The target is an AlpA family transcriptional regulator from Cyclobacteriaceae.

Target sequence: MSSNIRITRVCQYCGDSFTAKTTVTKFCGDNCAKKAYKLRKKEEKVLHSHHETALAINQSWHNANQKGFLNVKETCILMGVSRTTLWRLVKNESLGVKEIGRKRIFRKTDIDSFMNQ

Starting minibinder sequence: SEDERVELMFAKLLYDNNLYGIVLYGSRSEIESVISKIREFGRKYPKYAENARNMVLYAEHRLQ

The two are predicted to dock like this:
Amino acid sequence: MSSNIRITRVCQYCGDSFTAKTTVTKFCGDNCAKKAYKLRKKEEKVLHSHHETALAINQSWHNANQKGFLNVKETCILMGVSRTTLWRLVKNESLGVKEIGRKRIFRKTDIDSFMNQ
Amino acid sequence: SEDERVELMFAKLLYDNNLYGIVLYGSRSEIESVISKIREFGRKYPKYAENARNMVLYAEHRLQ
């Protein structure tokens, strides 16, 4: 490879034009290369975290979705709402609740009807 | 309250579209459709803009 090649390229991190010795040089210098590496590593961690979250939520949701009667926690999972929002829906009679002993139970069909209105 | 209404709208978006199942296992066309809906929701409701951006980032990675 000829060391005399001088080519104008655009830095893939900062976007500035620079003179490169090769047609494949990606960054204008070591500082931008290091910043690009750190950014890529941060993005990889974020993607991994989102994947783990998606798996957990999807599994919990399907487990709740298979039940005809759900407790408070399962109902929040299925509907994707906070407990505060759930209790307000109960208080204003938008969503029915059954009390069986000390337990509060929600009927799946009532949840589906509310969510599909 | 407006915050609760927006929360319920987002909950319905997730519920109606099987969002987490589609970003995990969906086809390209299913993922692209969900991305469009999430993006529009984040644009309309600033409270959800960061959440929408993060979900879109993950979903777009799945399309690569």
């Amino acid at each position: 490879m000829s060391s005399n090649i001088r080519i104008t390229r655009v830095c893939q991190y900062c976007g500035d034009s620079f003179t490169a010795k090769t047609t494949v040089t990606k960054f204008c210098g070591d500082n931008c290369a290091k910043k690009a590496y750190k950014l890529r590593k941060k993005e990889e961690k974020v993607l991994h975290s989102h994947h783990e979250t998606a798996l957990a939520i999807n599994q919990s949701w399907h487990n709740a979705n298979q039940k005809g009667f759900l407790n408070v926690k399962e109902t929040c999972i299925l509907m994707g709402v906070s407990r505060t929002t759930l209790w307000r829906l109960v208080k204003n009679e938008s969503l029915g609740v059954k009390e069986i002993g000390r337990k509060r139970i929600f009927r799946k069909t009532d949840i589906d009807s509310f969510m599909n209105q | 309250s407006e915050d609760e209404r927006v929360e319920l709208m987002f909950a319905k978006l997730l519920y109606d579209n099987n969002l987490y199942g589609i970003v995990l296992y969906g086809s390209r066309s299913e993922i692209e459709s969900v991305i469009s809906k999430i993006r529009e929701f984040g644009r309309k409701y600033p409270k959800y803009a960061e959440n929408a951006r993060n979900m879109v980032l993950y979903a777009e990675h799945r399309l690569q």

Every structure and outcome here is a computed prediction, and none has been tested at the bench.

## Mutant 1: L24K+N54D

The binder's Leu24, on helix 2, rests against target Ala54, Leu55 and Asn58, while its Asn54, on helix 4, has no lasting contact. Set against the parent sequence, here the starting design, L24K+N54D is predicted to be a weaker binder.

The mutant cannot be placed reliably on the target. A charge facing a partly nonpolar patch may be the trouble, but the two edits cannot be separated here.

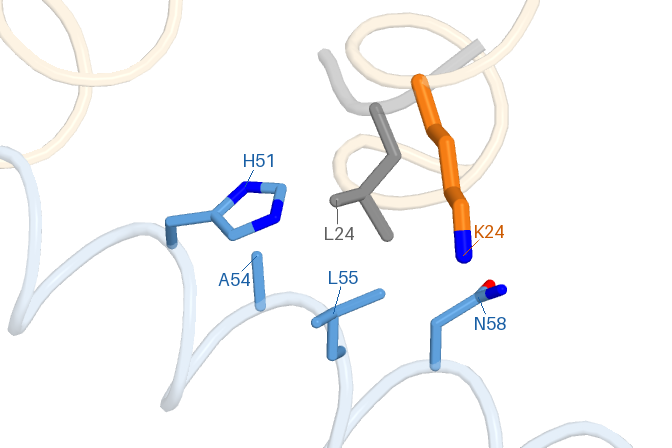
L24K laid onto the parent's pose near target His51, Ala54, Leu55 and Asn58, with the old side chain gray, the new one orange and target residues blue. In every panel, a dashed line is a polar contact in that particular model; the description keeps to bonds found in a majority of the models.

## Mutant 2: E7Q

Glu7, on binder helix 1, hydrogen bonds to the backbone and side chain of target Ser82 and to Thr85, which it also leans on. All told, the E7Q mutant is expected to bind more weakly.

Gln7 keeps none of these contacts. Glutamine is nearly the same size, so the site probably needs the carboxylate, whose two charged oxygens can accept several hydrogen bonds at once.

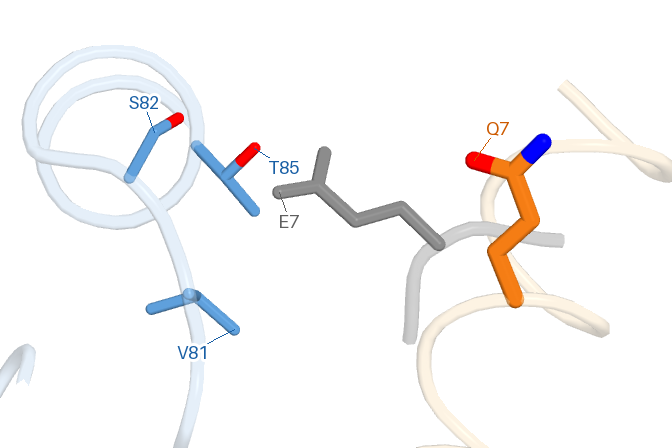
E7Q beside target Val81, Ser82 and Thr85.

## Mutant 3: A11M+N54T

Ala11, on binder helix 1, just grazes target Met79, Gly80, Val81 and Met115, and binder Asn54 has no regular partner. The A11M+N54T mutant shows reduced predicted binding.

No dependable complex emerges. Methionine may be too long for the space around Ala11, although the threonine could also contribute.

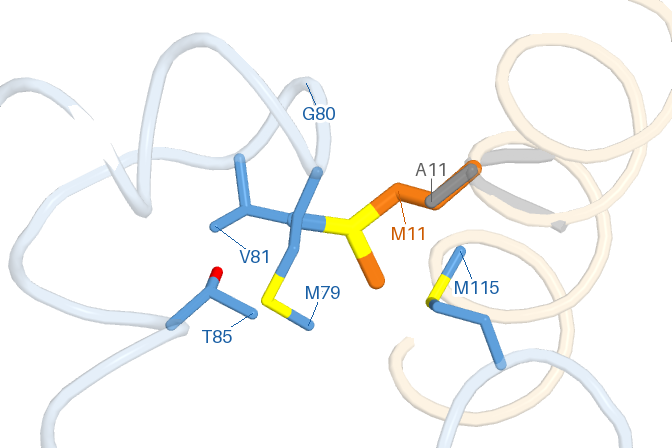
A11M among target Met79, Gly80, Val81, Thr85 and Met115.

## Mutant 4: Y25M

Tyr25, on binder helix 2, only brushes target Leu55 and Asn58. Swap in Y25M and the modelled binding ends up about the same as that of the parent sequence, which stays in place.

Met25 skims Asn58 alone. The position seems to lie at the rim of the interface, where the ring adds little.

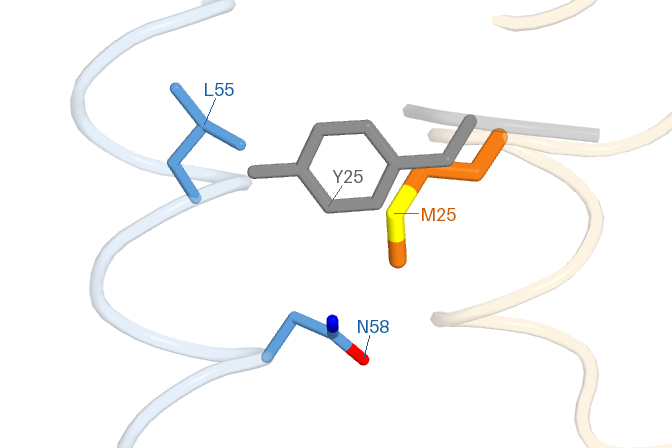
Y25M near target Leu55 and Asn58.

## Mutant 5: Y15L

Tyr15, on binder helix 1, lies against target Trp61, Leu78 and Met115 and hydrogen bonds to Asp112. Introduced into this binder, Y15L is predicted to impair binding.

Leu15 retains only Trp61. New contacts from binder Glu7 to target Val81 and from binder Ala11 to target Gly80 evidently fail to compensate. Tyrosine probably suits this site because it combines a broad nonpolar ring with a hydroxyl that reaches the aspartate.

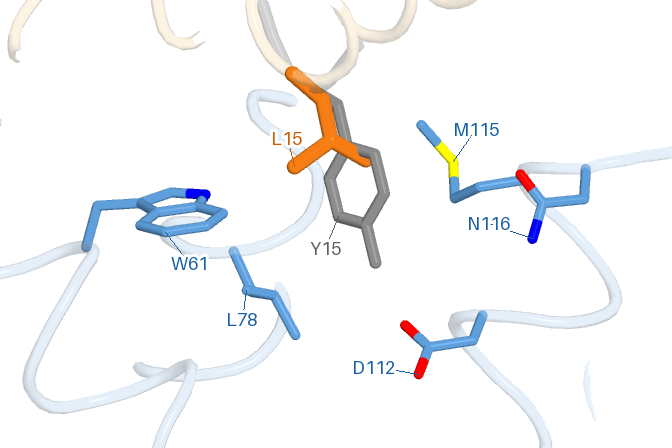
Y15L with target Trp61, Leu78, Asp112, Met115 and Asn116.

## Mutant 6: A11F

This edit changes binder Ala11 alone, at its light contact with target Met79, Gly80, Val81 and Met115. The A11F mutant's predicted affinity sinks far below that of the parent sequence.

The binder no longer has a well-defined placement. Alanine likely lets helix 1 approach the target's Gly80 loop closely, and a rigid phenyl ring would wedge the two apart.

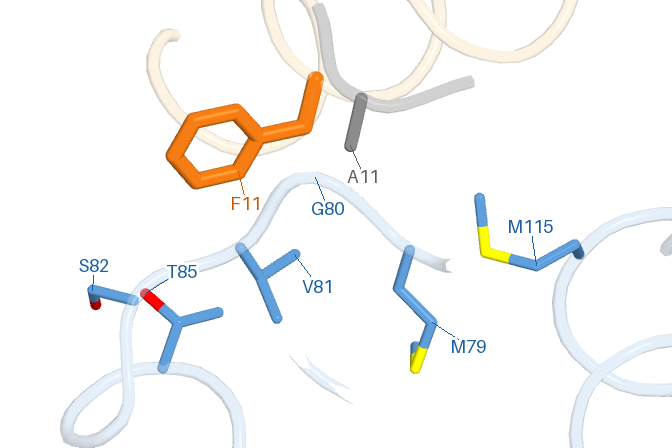
A11F facing target Met79, Gly80, Val81, Ser82, Thr85 and Met115.

## Mutant 7: A11W

Tryptophan now replaces the same binder alanine, beside the target's Gly80 loop and Met115. Compared with the parent sequence, A11W is modelled as a far weaker binder.

Again there is no trustworthy arrangement to inspect. All three mutants with a larger residue here behave this way, which suggests a lack of room.

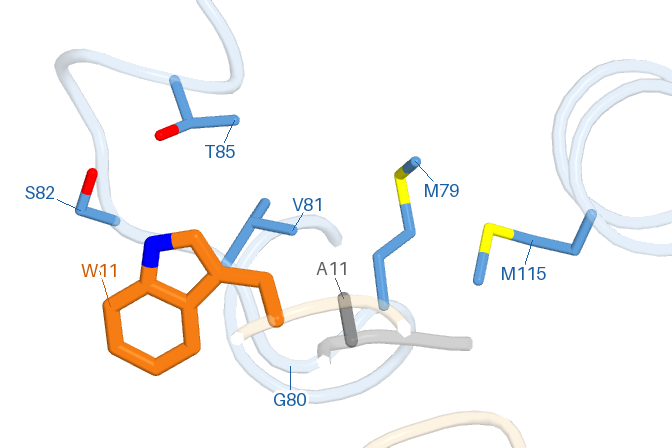
A11W facing target Met79, Gly80, Val81, Ser82, Thr85 and Met115.

## Mutant 8: K12M

Lys12, on binder helix 1, lies along target Met115. On balance, the K12M mutant is predicted to bind about as well as the parent sequence, and the edit is not kept.

Met12 touches both Phe114 and Met115 of the target, while binder Tyr15 loses target Trp61. A flexible, unbranched chain appears to serve here with or without a charge.

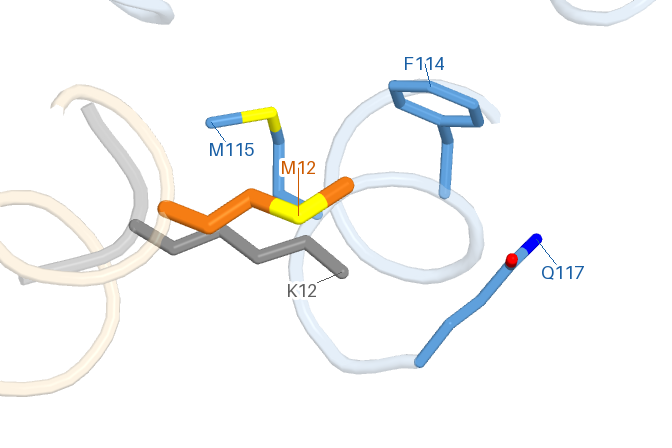
K12M beside target Phe114, Met115 and Gln117.

## Mutant 9: H61Q

His61, on binder helix 4, sits against target Leu47. The H61Q mutant shows essentially unchanged computed binding, so histidine stays.

Gln61 makes the same contact, implying that nothing here depends specifically on the imidazole ring.

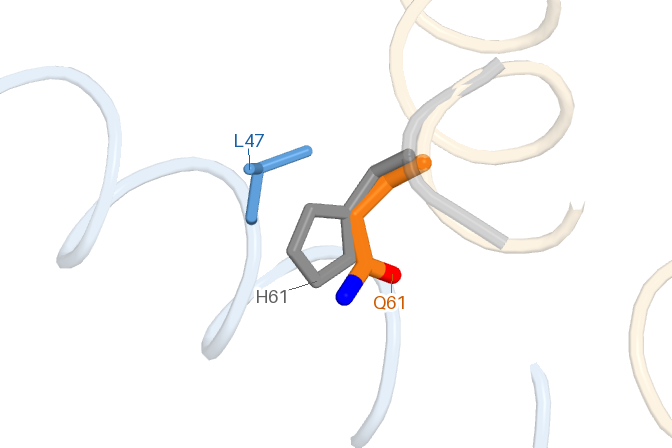
H61Q next to target Leu47.

## Mutant 10: L24H

Histidine replaces binder Leu24, which covers target Ala54, Leu55 and Asn58. With L24H swapped in, the design ends up a weaker binder in the prediction.

His24 trades that packing for a hydrogen bond to Asn58. Binder Tyr20 shifts from target Ala54 to Trp61, and binder His61 gains target His51, while binder Leu8 and Tyr15 lose target Phe114 and Trp61, respectively. The new polar bond probably does not repay the lost nonpolar contact.

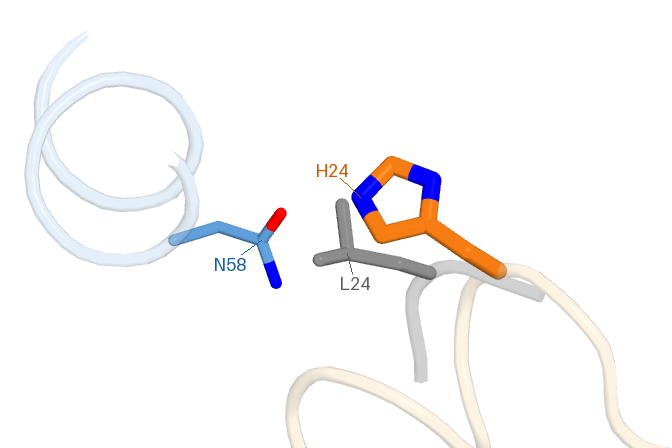
L24H near target Asn58, with the old binder laid onto the new pose.

## Mutant 11: L57G

Leu57, on binder helix 4, makes no sustained contact with the target. In this binder, L57G is predicted to improve binding, and the mutant becomes the parent sequence.

Gly57 has no sustained contact either, so the contacts do not explain the gain. Glycine usually destabilizes a helix, so I would not generalize from this result.

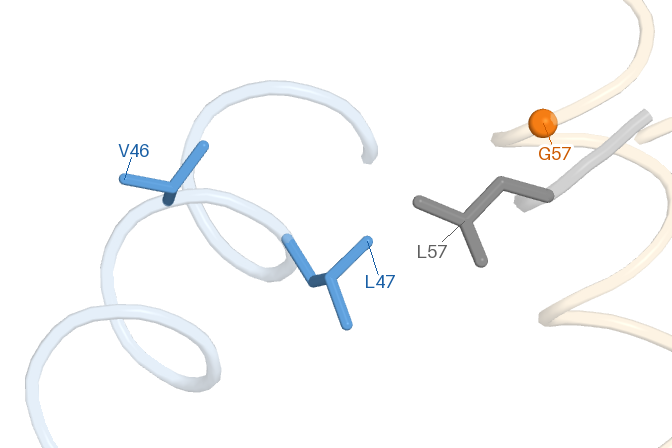
L57G with target Val46 and Leu47.

## Mutant 12: N54D

In the new parent sequence, binder Asn54 still has no regular partner on the target. Overall, the N54D mutant is expected to bind far more weakly.

Asp54 touches and hydrogen bonds to target His50, and binder Tyr58 gains a hydrogen bond to target Asn58. However, binder Lys12 exchanges its hydrogen bond to the target's Met115 backbone for simple packing, binder Tyr15 loses target Trp61, and binder Tyr20 moves from target Ala54 to Trp61. The new bonds may come at the price of a poorer overall fit.

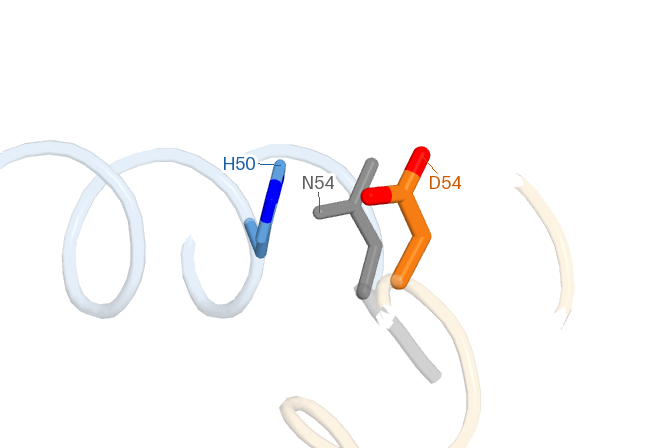
N54D near target His50, with the old binder laid onto the new pose.

## Mutant 13: K12Y

Binder Lys12 hydrogen bonds to the backbone of target Met115 in the current parent sequence. With K12Y, the computed affinity falls far below the parent's.

The complex is too uncertain to read contacts from. Since methionine is tolerated here in the starting design, the stiff, bulky ring is a likelier cause than the missing charge.

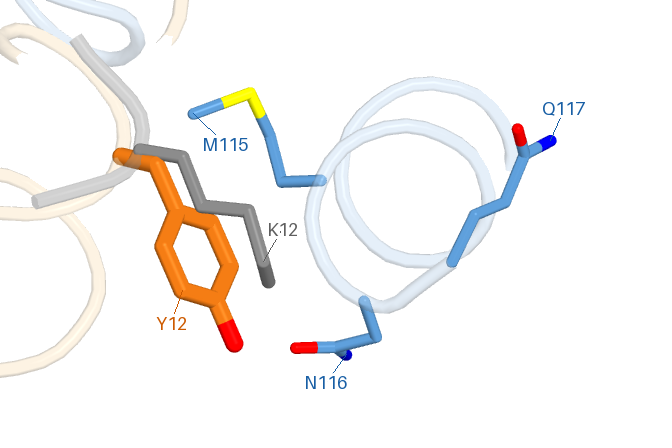
K12Y beside target Met115, Asn116 and Gln117.

## Mutant 14: L24K

Lysine, this time as a single edit, replaces binder Leu24 over target Ala54, Leu55 and Asn58. Next to the parent sequence, L24K is a weaker binder as modelled.

Lys24 leaves that patch for target His62. Binder Tyr20 trades target Ala54 for Trp61 and hydrogen bonds through its backbone to His62, and binder Asn54 bonds to target His50. As with L24H, binder Leu8 and Tyr15 lose target Phe114 and Trp61, so a polar residue here may, by itself, loosen helix 1.

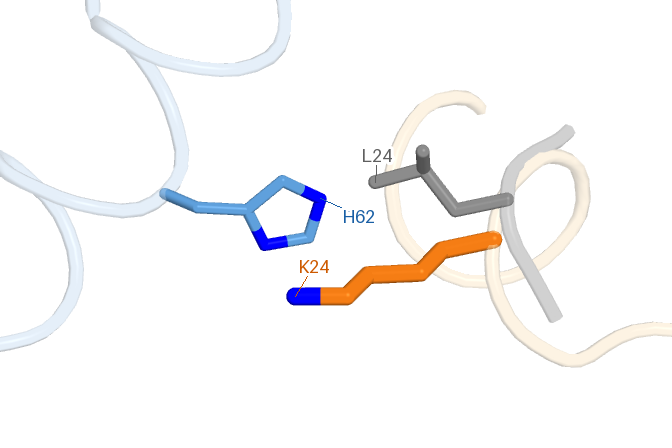
L24K near target His62, with the old binder laid onto the new pose.

## Mutant 15: D16R+L24K

Asp16, on binder helix 1, hardly reaches target Met115 and Asn116, while binder Leu24 rests on target Ala54, Leu55 and Asn58. All told, D16R+L24K is predicted to bind more strongly, and both edits join L57G in the parent sequence.

Arg16 hydrogen bonds to the backbones of target Met115 and Gln117, and Lys24 again meets target His62. Binder Lys12 gives up its hydrogen bond and settles against target Phe114 and Met115. Binder Tyr15 gains packing with target Asp112 but loses Trp61, and binder Leu8 loses target Thr85.

Only D16R distinguishes this mutant from the previous one, so it accounts for the turnaround, at least with Lys24 present. A long, positive side chain plausibly suits the exposed backbone oxygens at the end of the target's last helix. Whether Lys24 itself helps is unknown.

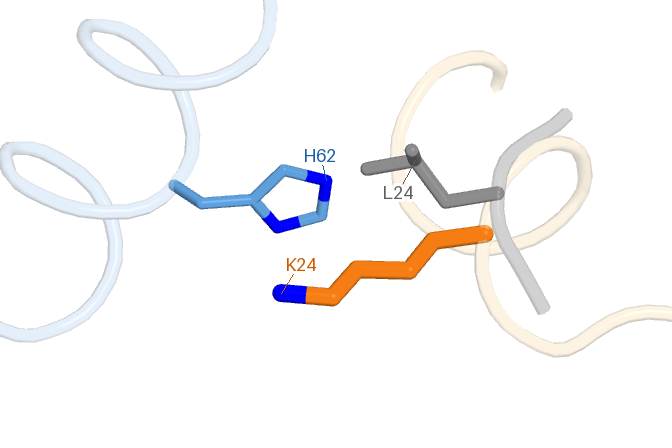
L24K in the double mutant near target His62, with the old binder laid onto the new pose.

## Mutant 16: N54D

Binder Asn54 remains without a stable contact in the parent sequence that now carries Arg16 and Lys24. Here N54D shows about the same predicted binding and is not carried forward.

Asp54 also stays free of the target, with no bond to His50. The cost of this edit apparently depends on the rest of the binder and how it is seated.

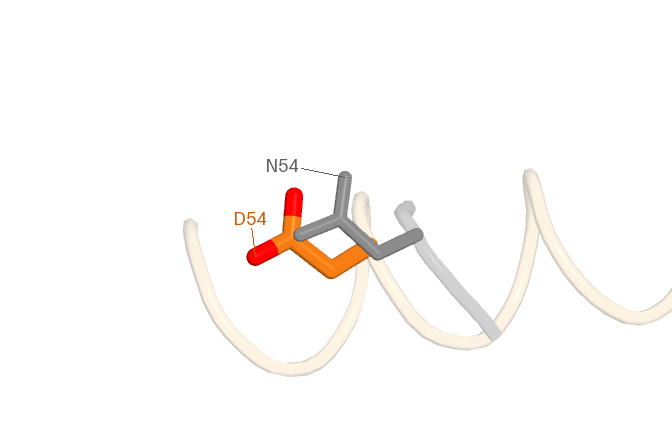
N54D, with no target residue close enough to be drawn.

## What the target wants from a binder

The best design is D16R+L24K+L57G, with a confidently modelled interface and far better predicted binding than the starting design.

Final sequence: SEDERVELMFAKLLYRNNLYGIVKYGSRSEIESVISKIREFGRKYPKYAENARNMVGYAEHRLQ

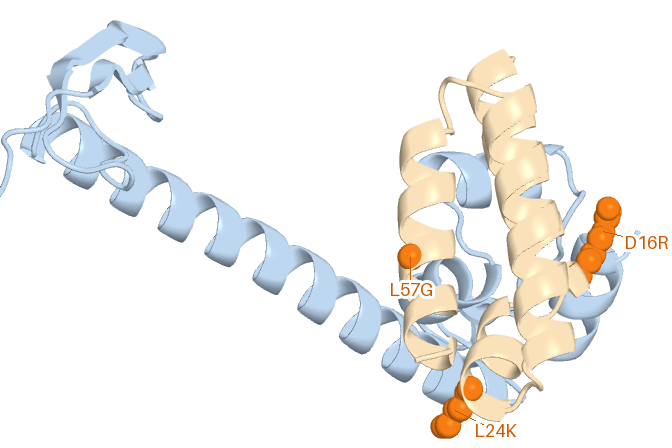
The whole final complex, with the target pale blue, the binder pale orange and side chains that differ from the start as orange spheres.

The predictions favor an interface carried by binder helix 1. They call for a carboxylate at position 7 for target Ser82 and Thr85, a small residue at 11 beside the target's Gly80 loop, and tyrosine at 15 for target Leu78, Asp112 and Met115. Position 12 suits a flexible chain along target Phe114 and Met115, and arginine at 16, tested only with Lys24, reaches the target's terminal backbone.

Several unedited binder residues complete the modelled interface, though their importance is untested. Glu4 forms a salt bridge with target Arg88, Leu8 lies against target Leu89 and Phe114, and Tyr20 and Tyr58 meet the target helix around Asn58. At binder position 24, the predictions prefer leucine to histidine or lysine when Asp16 is present, but accept lysine alongside Arg16. Positions 25 and 61 each tolerate the one substitution tried, and the benefit of Gly57 is unexplained.

The predictions argue against bulk at binder position 11, tyrosine at 12, a neutral amide at 7 and leucine at 15. Aspartate at 54 is at best neutral, and it fares far worse in the single mutant where it gains a hydrogen bond, so a new contact has to be weighed against what shifts elsewhere.